# Recognizing a helix-and-loop surface on an archaeal protein kinase

A protein surface that mixes charged groups, nonpolar side chains and exposed backbone poses an awkward chemical problem. A partner must cover the hydrocarbon while compensating any polar group that it strips of water. The site studied here, on an archaeal non-specific serine/threonine protein kinase, was of this kind, with helices bordered by loops. The binder was a 63-residue helical miniprotein.

Target sequence: MAEKIRTIVPVEDLSRDPYRSLIAYPDPTPDALESRIGQLRDLGVTELEFCGPLSIGKLAVLGKGVVGIVFSGRAGDRPAAVKIRRVDSRRPNMNHEADMVKTANSAGIGPDFLGVSRDILMMQFVEGKSLPSWITSLRGRGTRARVRSTFKALFEQCVKLDAYGLDHGELSRAHKNVLVSDDDKPWILDFESASLMRRVNNFTSIAQYLLLSGRFSRKVERVLGAVEKDELVNYLREYKSGRTNYAFEAVQKMLRL

Starting binder sequence: MKEEYEKTKKEFLKLAKEKKVKTMEGYQLAANLNFLSRKLDEETQKDYKEIHKLFKKLLKEMQ

This is the structural model for those sequences.
Amino acid sequence: MAEKIRTIVPVEDLSRDPYRSLIAYPDPTPDALESRIGQLRDLGVTELEFCGPLSIGKLAVLGKGVVGIVFSGRAGDRPAAVKIRRVDSRRPNMNHEADMVKTANSAGIGPDFLGVSRDILMMQFVEGKSLPSWITSLRGRGTRARVRSTFKALFEQCVKLDAYGLDHGELSRAHKNVLVSDDDKPWILDFESASLMRRVNNFTSIAQYLLLSGRFSRKVERVLGAVEKDELVNYLREYKSGRTNYAFEAVQKMLRL
Amino acid sequence: MKEEYEKTKKEFLKLAKEKKVKTMEGYQLAANLNFLSRKLDEETQKDYKEIHKLFKKLLKEMQ
């Protein structure tokens, strides 16, 4: 007898089909399922909600990467983003990403860290639009000012990450890694590739995405006007040479931020 | 490059003494020290690691 598929599923029911294939993705074993359900309980997660832009089989999720799958969930009345490590992940646990999130949080950046176990990372749930969806949703006279304000905040966040020595590593693909909430606040997400050892490229990577990427940068040009691309490239080079004050100010002037 | 690092370090430490590192100027000086130190010898890179520890400690104290 086939069970009806629910969108909101209590933790105690996650061992059943079709949910178990996502809790221990891609190939659940009884031990992996039991361990992960126990970890969810220990972290205080009471339910998951299967929603989001990505479908895996018949279930929707917030995201999927090489390390894990991100679910909407709840700890009692508190919403959370719940990332569950894939069983085929090359990482042995979630500790690295948890450490990177905590480091970003020290700079006031990213969703708040809420908890971690071997296979599960719990973070603040952030509701928002991708940068492309956000910019195309803007209407009316205030559009230019909103884009400038959000970009200024995002650039400042990236300078802070550079100052903290934390390289995100994926900001050239910011359509996947930045959400803008309905108050226009930018949120940098997904620290699975982050490193304290690599050369920091956060400001330069986000500037390239916003202003040089092609598809997204053309949307920006329709709102803010075109920038002199050779000048921008030179300013980004100056930034990485240790003249961040000069380069940051030059880019802000270029965009009238 | 060594001279530029030392100048930047002096400016950073001045802001630290004035309790002004939690500013864009402070963040930019910290980022500059990171970029400059990577181009220099291991002794300077070790010096940067100590400055970085101080930076994080001060930001934690200032919340």

All structures were computed, and each change in binding reflects a model's assessment of the predicted interface rather than a measurement. Each variant was compared with the parent, the best design up to that point. Residues numbered up to 63 belong to the binder, and those above 100 to the kinase.

## 1. Positions 24, 27, 35 and 52

With asparagine in place of Met24, tryptophan in place of Tyr27, glutamine in place of Phe35 and isoleucine in place of His52, the modelled interface deteriorated sharply. The variant could not be placed reliably, so no single cause emerged.

In the parent, Met24 lay against the kinase's Glu156, Val159 and Phe248, and Tyr27 against Lys160 and Ala163. Phe35 covered Val200, Tyr239, Lys240, Gly242 and Thr244. All three projected from the binder's second helix, while His52, on the third, hydrogen-bonded to the backbone of Tyr164. Isoleucine cannot form that bond, and the two amides offered less nonpolar surface.

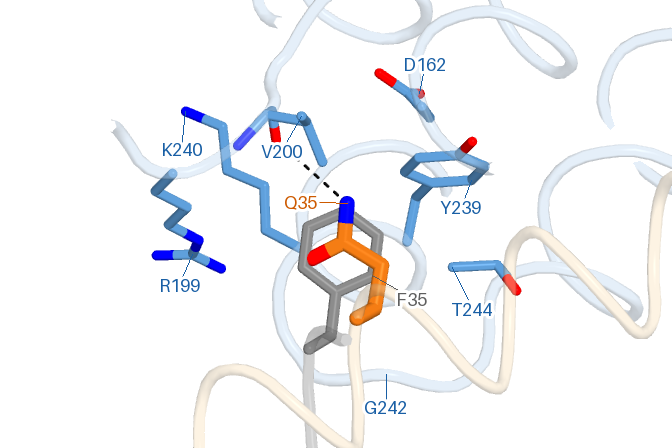
Glutamine (orange) in place of Phe35 (gray), with target residues in blue, including Val200, Tyr239 and Lys240. These views use one predicted model apiece and draw its polar contacts as dashes; the text follows the consensus of the predictions, so the two can differ.

## 2. Position 38

Tyrosine in place of Arg38, on the second helix, was predicted to be severely damaging. Arginine had rested on Arg199 in a kinase loop and donated a hydrogen bond to the backbone of Met197. Tyrosine kept the contact but lost the bond, and Phe35 lost touch with Gly242. The loop probably favored a long, flexible donor that could reach its backbone.

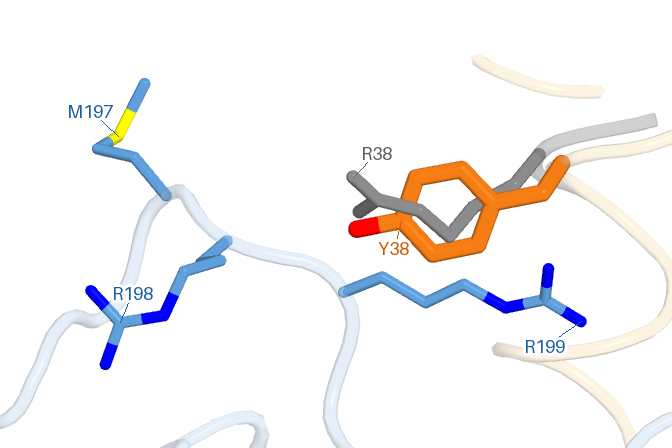
Tyrosine in place of Arg38, with target Met197, Arg198 and Arg199.

## 3. Position 35

Asparagine in place of Phe35 underperformed in silico by a wide margin. The amide bonded to the backbone of Val200 but gave up the ring's broad packing. Nearby, the binder's Asn32 lost its hydrogen bonds to Thr244, Lys39 came close to the like-charged Arg199, and Gln28 reached Phe248. The new polar contact was apparently poor compensation for the lost aromatic surface.

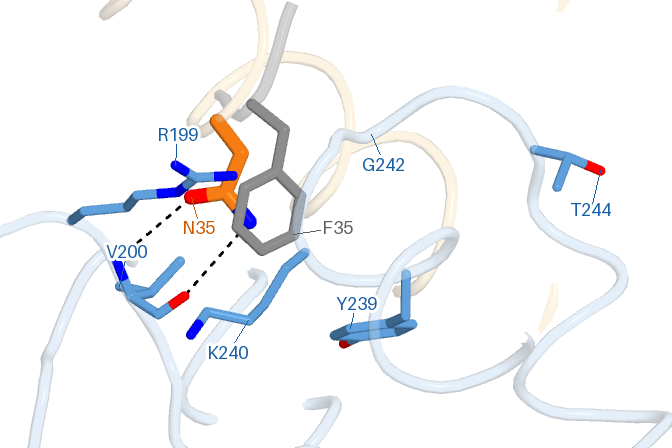
Asparagine in place of Phe35, among target residues including Val200, Tyr239 and Thr244.

## 4. Positions 31, 35, 55 and 59

Arginine in place of Ala31, asparagine in place of Phe35, isoleucine in place of Phe55 and tryptophan in place of Leu59 were together expected to reduce affinity greatly. No dependable binding mode was found. Ala31 had sat against the kinase's Asp162, Phe55 against Ala163 and Tyr164, and Leu59 against Tyr164. Since Asn35 had been damaging alone, the other substitutions could not be judged.

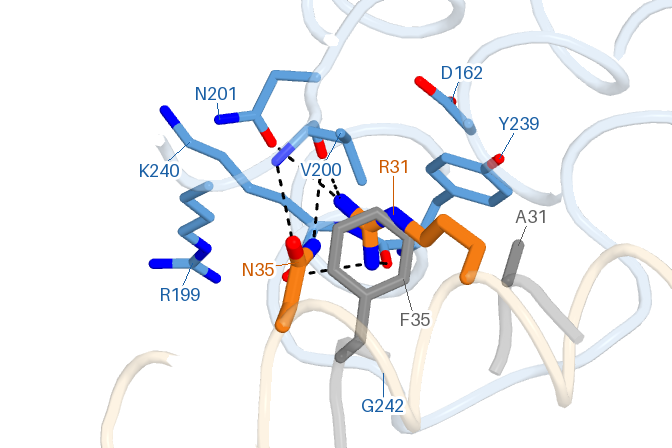
Arginine in place of Ala31 and asparagine in place of Phe35, with target residues including Asp162, Val200 and Tyr239.

## 5. Position 48

Arginine in place of Tyr48, on the third helix, was predicted to be highly damaging and left the binder's placement uncertain. Tyrosine had only grazed the kinase's Ala163, so direct contacts did not explain the result. The ring may have supported the binder's own fold.

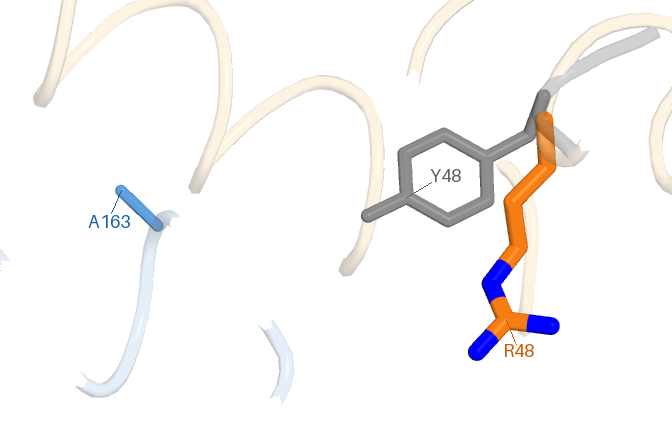
Arginine in place of Tyr48, laid onto the parent's pose near target Ala163.

## 6. Positions 30, 31, 35 and 59

The modelled interface deteriorated greatly with isoleucine in place of Ala30, valine in place of Ala31, glutamine in place of Phe35 and lysine in place of Leu59. No credible complex resulted. The alanines had fitted against the kinase's Ala163 and Asp162, where branched side chains might crowd the helices, but removal of the Phe35 ring was an equally plausible cause.

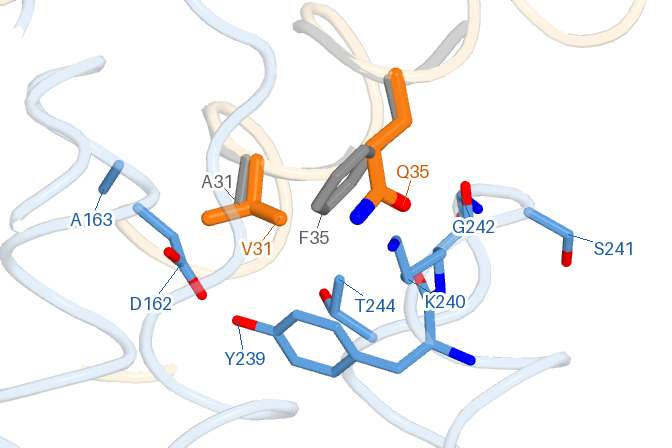
Glutamine in place of Phe35 and valine in place of Ala31, laid onto the parent's pose near target residues including Asp162 and Tyr239.

## 7. Position 59

Alanine in place of Leu59 outperformed the parent in silico and was carried forward. Near the end of the third helix, leucine had leaned on the kinase's Tyr164, which alanine merely brushed. No new contact accounted for the gain, although a smaller side chain may have let the helix settle more comfortably.

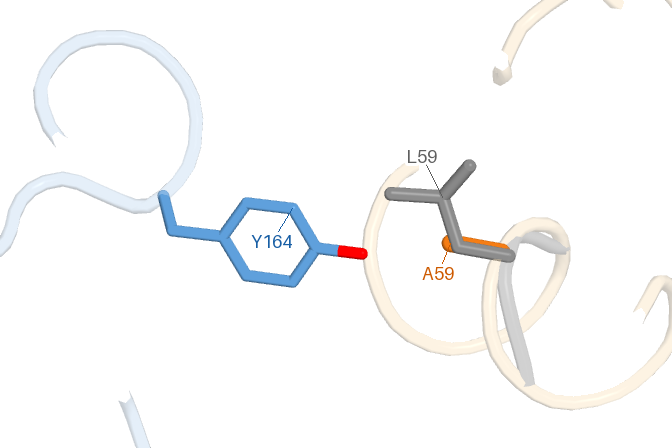
Alanine in place of Leu59, beside target Tyr164.

## 8. Position 55

Tryptophan in place of Phe55 was expected to reduce affinity. Both rings met the kinase's Ala163 and Tyr164, so the contacts gave no clear reason. The larger indole perhaps fitted less well in a space that phenylalanine already filled.

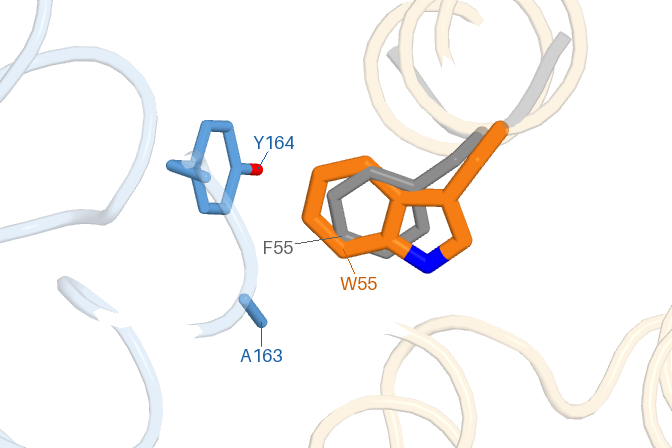
Tryptophan in place of Phe55, with target Ala163 and Tyr164.

## 9. Positions 27, 34, 52 and 59

A variant with aspartate in place of Tyr27, threonine in place of Asn34, serine in place of His52 and phenylalanine in place of Ala59 underperformed badly in silico. Its orientation was unresolved. It removed the ring lying on the kinase's Lys160 and Ala163, shortened the hydrogen-bond partner of Tyr164 and restored bulk at position 59. Asn34 had only skimmed Gly165 and Val200. These effects could not be separated.

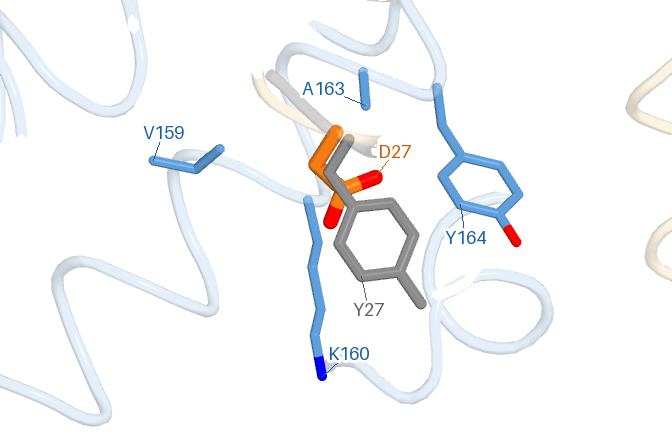
Aspartate in place of Tyr27, laid onto the parent's pose near target Val159, Lys160, Ala163 and Tyr164.

## 10. Positions 4, 25, 28 and 32

Glutamine in place of Glu4, arginine in place of Glu25, leucine in place of Gln28 and serine in place of Asn32 were jointly predicted to be advantageous. This variant became the parent.

Leu28 kept glutamine's contacts with the kinase's Thr244 and Asn245, including the backbone hydrogen bond to Thr244, and extended to the nonpolar Val159 and Phe248. Ser32 still bonded to the backbone of Gly242 but lacked asparagine's bonds to Thr244, while Phe35 lost contact with Gly242. Gln4, on the first helix, stayed at the fringe near Ser241, Gly242 and Arg243, and position 25 had no persistent contact before or after. Better nonpolar coverage was a plausible explanation, but no substitution could be credited alone.

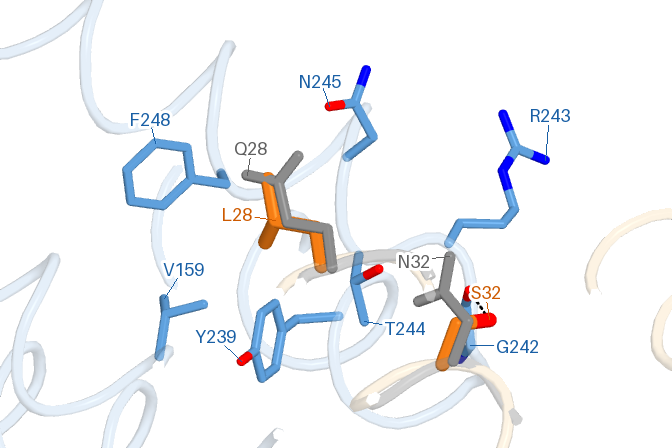
Leucine in place of Gln28 and serine in place of Asn32, with target residues including Val159, Gly242, Thr244 and Phe248.

## 11. Position 48

Tryptophan in place of Tyr48 was predicted to be tolerated, without a gain, and was not adopted. The faint contact with the kinase's Ala163 disappeared, and His52 shifted its backbone hydrogen bond from Tyr164 to Ala163. The contrast with arginine suggested that an aromatic ring here served the binder's structure more than the interface.

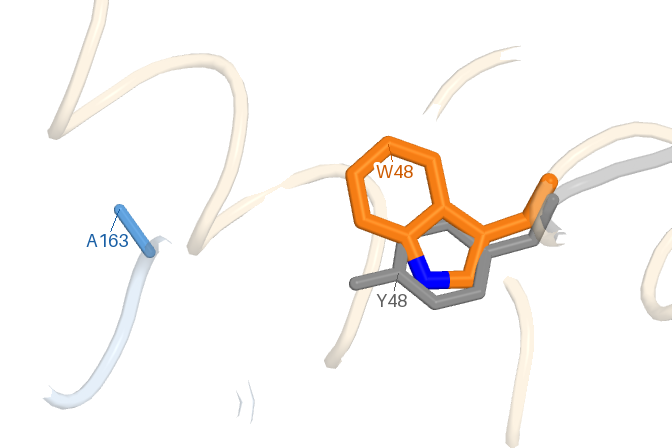
Tryptophan in place of Tyr48, near target Ala163.

## 12. Positions 27, 28, 56 and 63

Aspartate in place of Tyr27, glutamate in place of Leu28, alanine in place of Lys56 and methionine in place of Gln63 were expected to reduce affinity steeply. The model found no convincing arrangement. Lys56 had rested on the kinase's Tyr164, and the terminal Gln63 had scarcely reached Ser106. Carboxylates are costly to dehydrate and may have been ill suited to the patch around Val159, Ala163 and Phe248, though neither was tested alone.

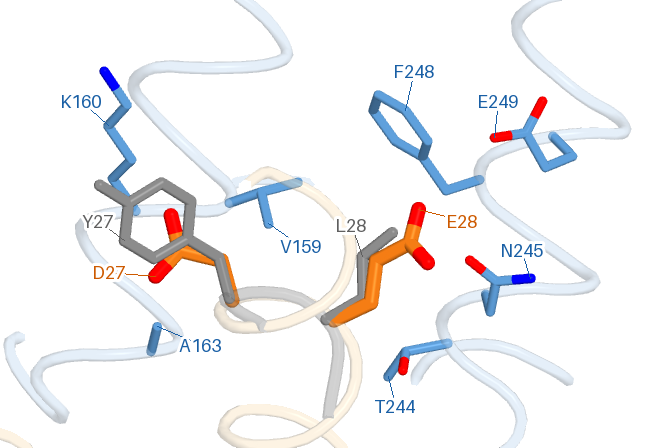
Aspartate in place of Tyr27 and glutamate in place of Leu28, laid onto the parent's pose near target residues including Val159, Ala163 and Phe248.

## 13. Positions 28, 32, 39 and 55

With valine in place of Leu28, glutamine in place of Ser32, glutamate in place of Lys39 and tyrosine in place of Phe55, the modelled interface deteriorated markedly. Val28 lacked the contact with the kinase's Val159 and the backbone bond to Thr244. Gln32 bonded to the backbone of Thr244 and Asn245 instead of Gly242. Glu39 lost lysine's light contact with Lys240 and Ser241, Tyr55 kept phenylalanine's partners, and Phe35 parted from Arg199. The longer side chain at 32 may have displaced the helix, but the cause was not isolated.

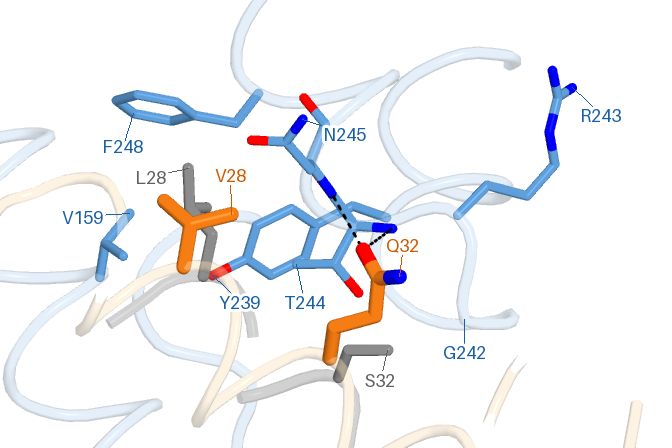
Valine in place of Leu28 and glutamine in place of Ser32, with target residues including Val159, Gly242, Thr244 and Asn245.

## 14. Positions 24, 34, 36 and 56

Glycine in place of Met24, tyrosine in place of Asn34, glutamate in place of Leu36 and glutamate in place of Lys56 were predicted to be very damaging as a set. No trustworthy structure of the complex emerged. Glycine removed the side chain covering the kinase's Val159 and Phe248, and it also tends to weaken helices. The glutamates replaced residues lying on Gly242 and Tyr164, while tyrosine added bulk near Gly165 and Val200. Any of these might have contributed.

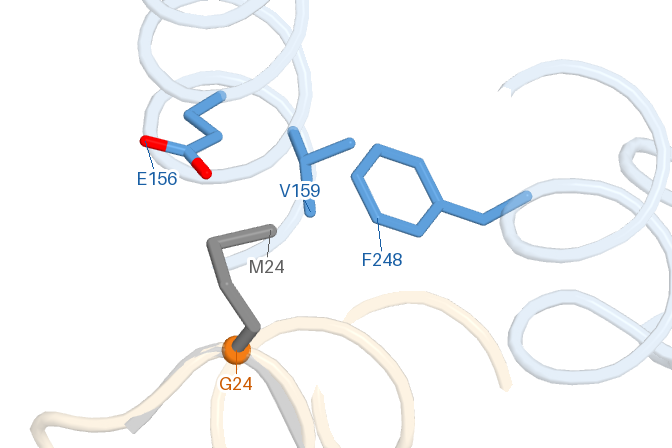
Glycine in place of Met24, laid onto the parent's pose near target Glu156, Val159 and Phe248.

## 15. Position 32

Asparagine in place of Ser32 left the predicted affinity essentially unchanged, and serine was retained. Both residues bonded to the backbone of the kinase's Gly242 and lay against Gly242 and Thr244. The binder's Gln4 also gained a bond to the Gly242 backbone, without evident benefit. This reversion suggested that serine had not been essential to the gain in variant 10.

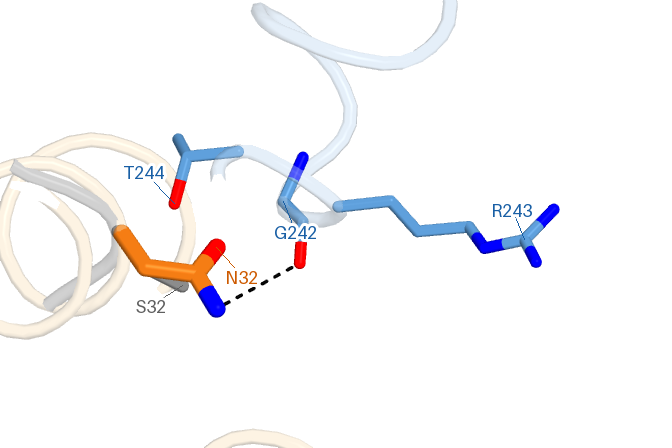
Asparagine in place of Ser32, with target Gly242, Arg243 and Thr244.

## 16. Position 28

Valine in place of Leu28 performed on a par with the parent in silico and was not carried forward. It lost contact with the kinase's Val159 but kept Thr244, Asn245, Phe248 and the backbone hydrogen bond. Reaching Val159 therefore seemed dispensable, and valine alone did not account for the decline in variant 13.

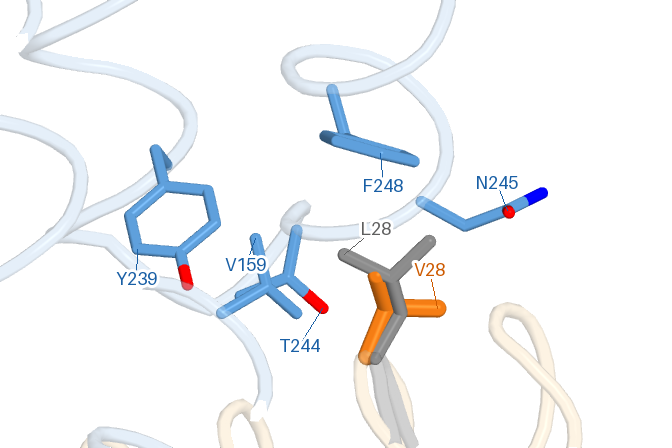
Valine in place of Leu28, with target residues including Val159, Thr244 and Phe248.

## The resulting design and the preferences of the site

The best design was variant 10, which carried Gln4, Arg25, Leu28, Ser32 and Ala59. It outperformed the starting binder in silico, and its interface was predicted with confidence.

Final binder sequence: MKEQYEKTKKEFLKLAKEKKVKTMRGYLLAASLNFLSRKLDEETQKDYKEIHKLFKKLAKEMQ

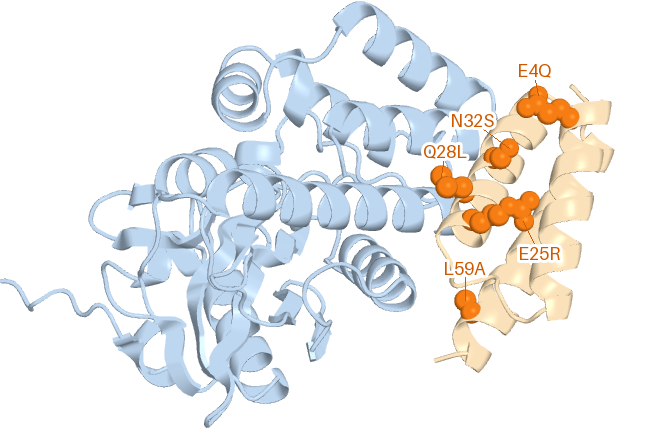
The final complex, with the target in pale blue, the binder in pale orange and the side chains that differ from the start as orange spheres.

The predictions favored an interface carried by the binder's second helix. The clearest preferences were for phenylalanine at 35, spread across the kinase's Val200, Tyr239 and Lys240, and arginine at 38, bonded to the backbone of Met197. Position 28 accepted leucine or valine against Phe248, and position 32 a compact hydrogen-bond donor, serine or asparagine, at Gly242. Met24, Tyr27, Ala30, Ala31 and Leu36 completed this face, though they were changed only in combinations.

On the third helix, the predictions favored phenylalanine over tryptophan at 55, alanine over leucine at 59 and an aromatic residue at 48. His52 and Lys56 remained against the kinase's Tyr164, also without individual tests. The substitutions to avoid, by these calculations, were a small polar residue at 35, tyrosine at 38, arginine at 48 and extra bulk beside Tyr164. More tentatively, the predictions argued against acidic side chains at 27, 28 and 36.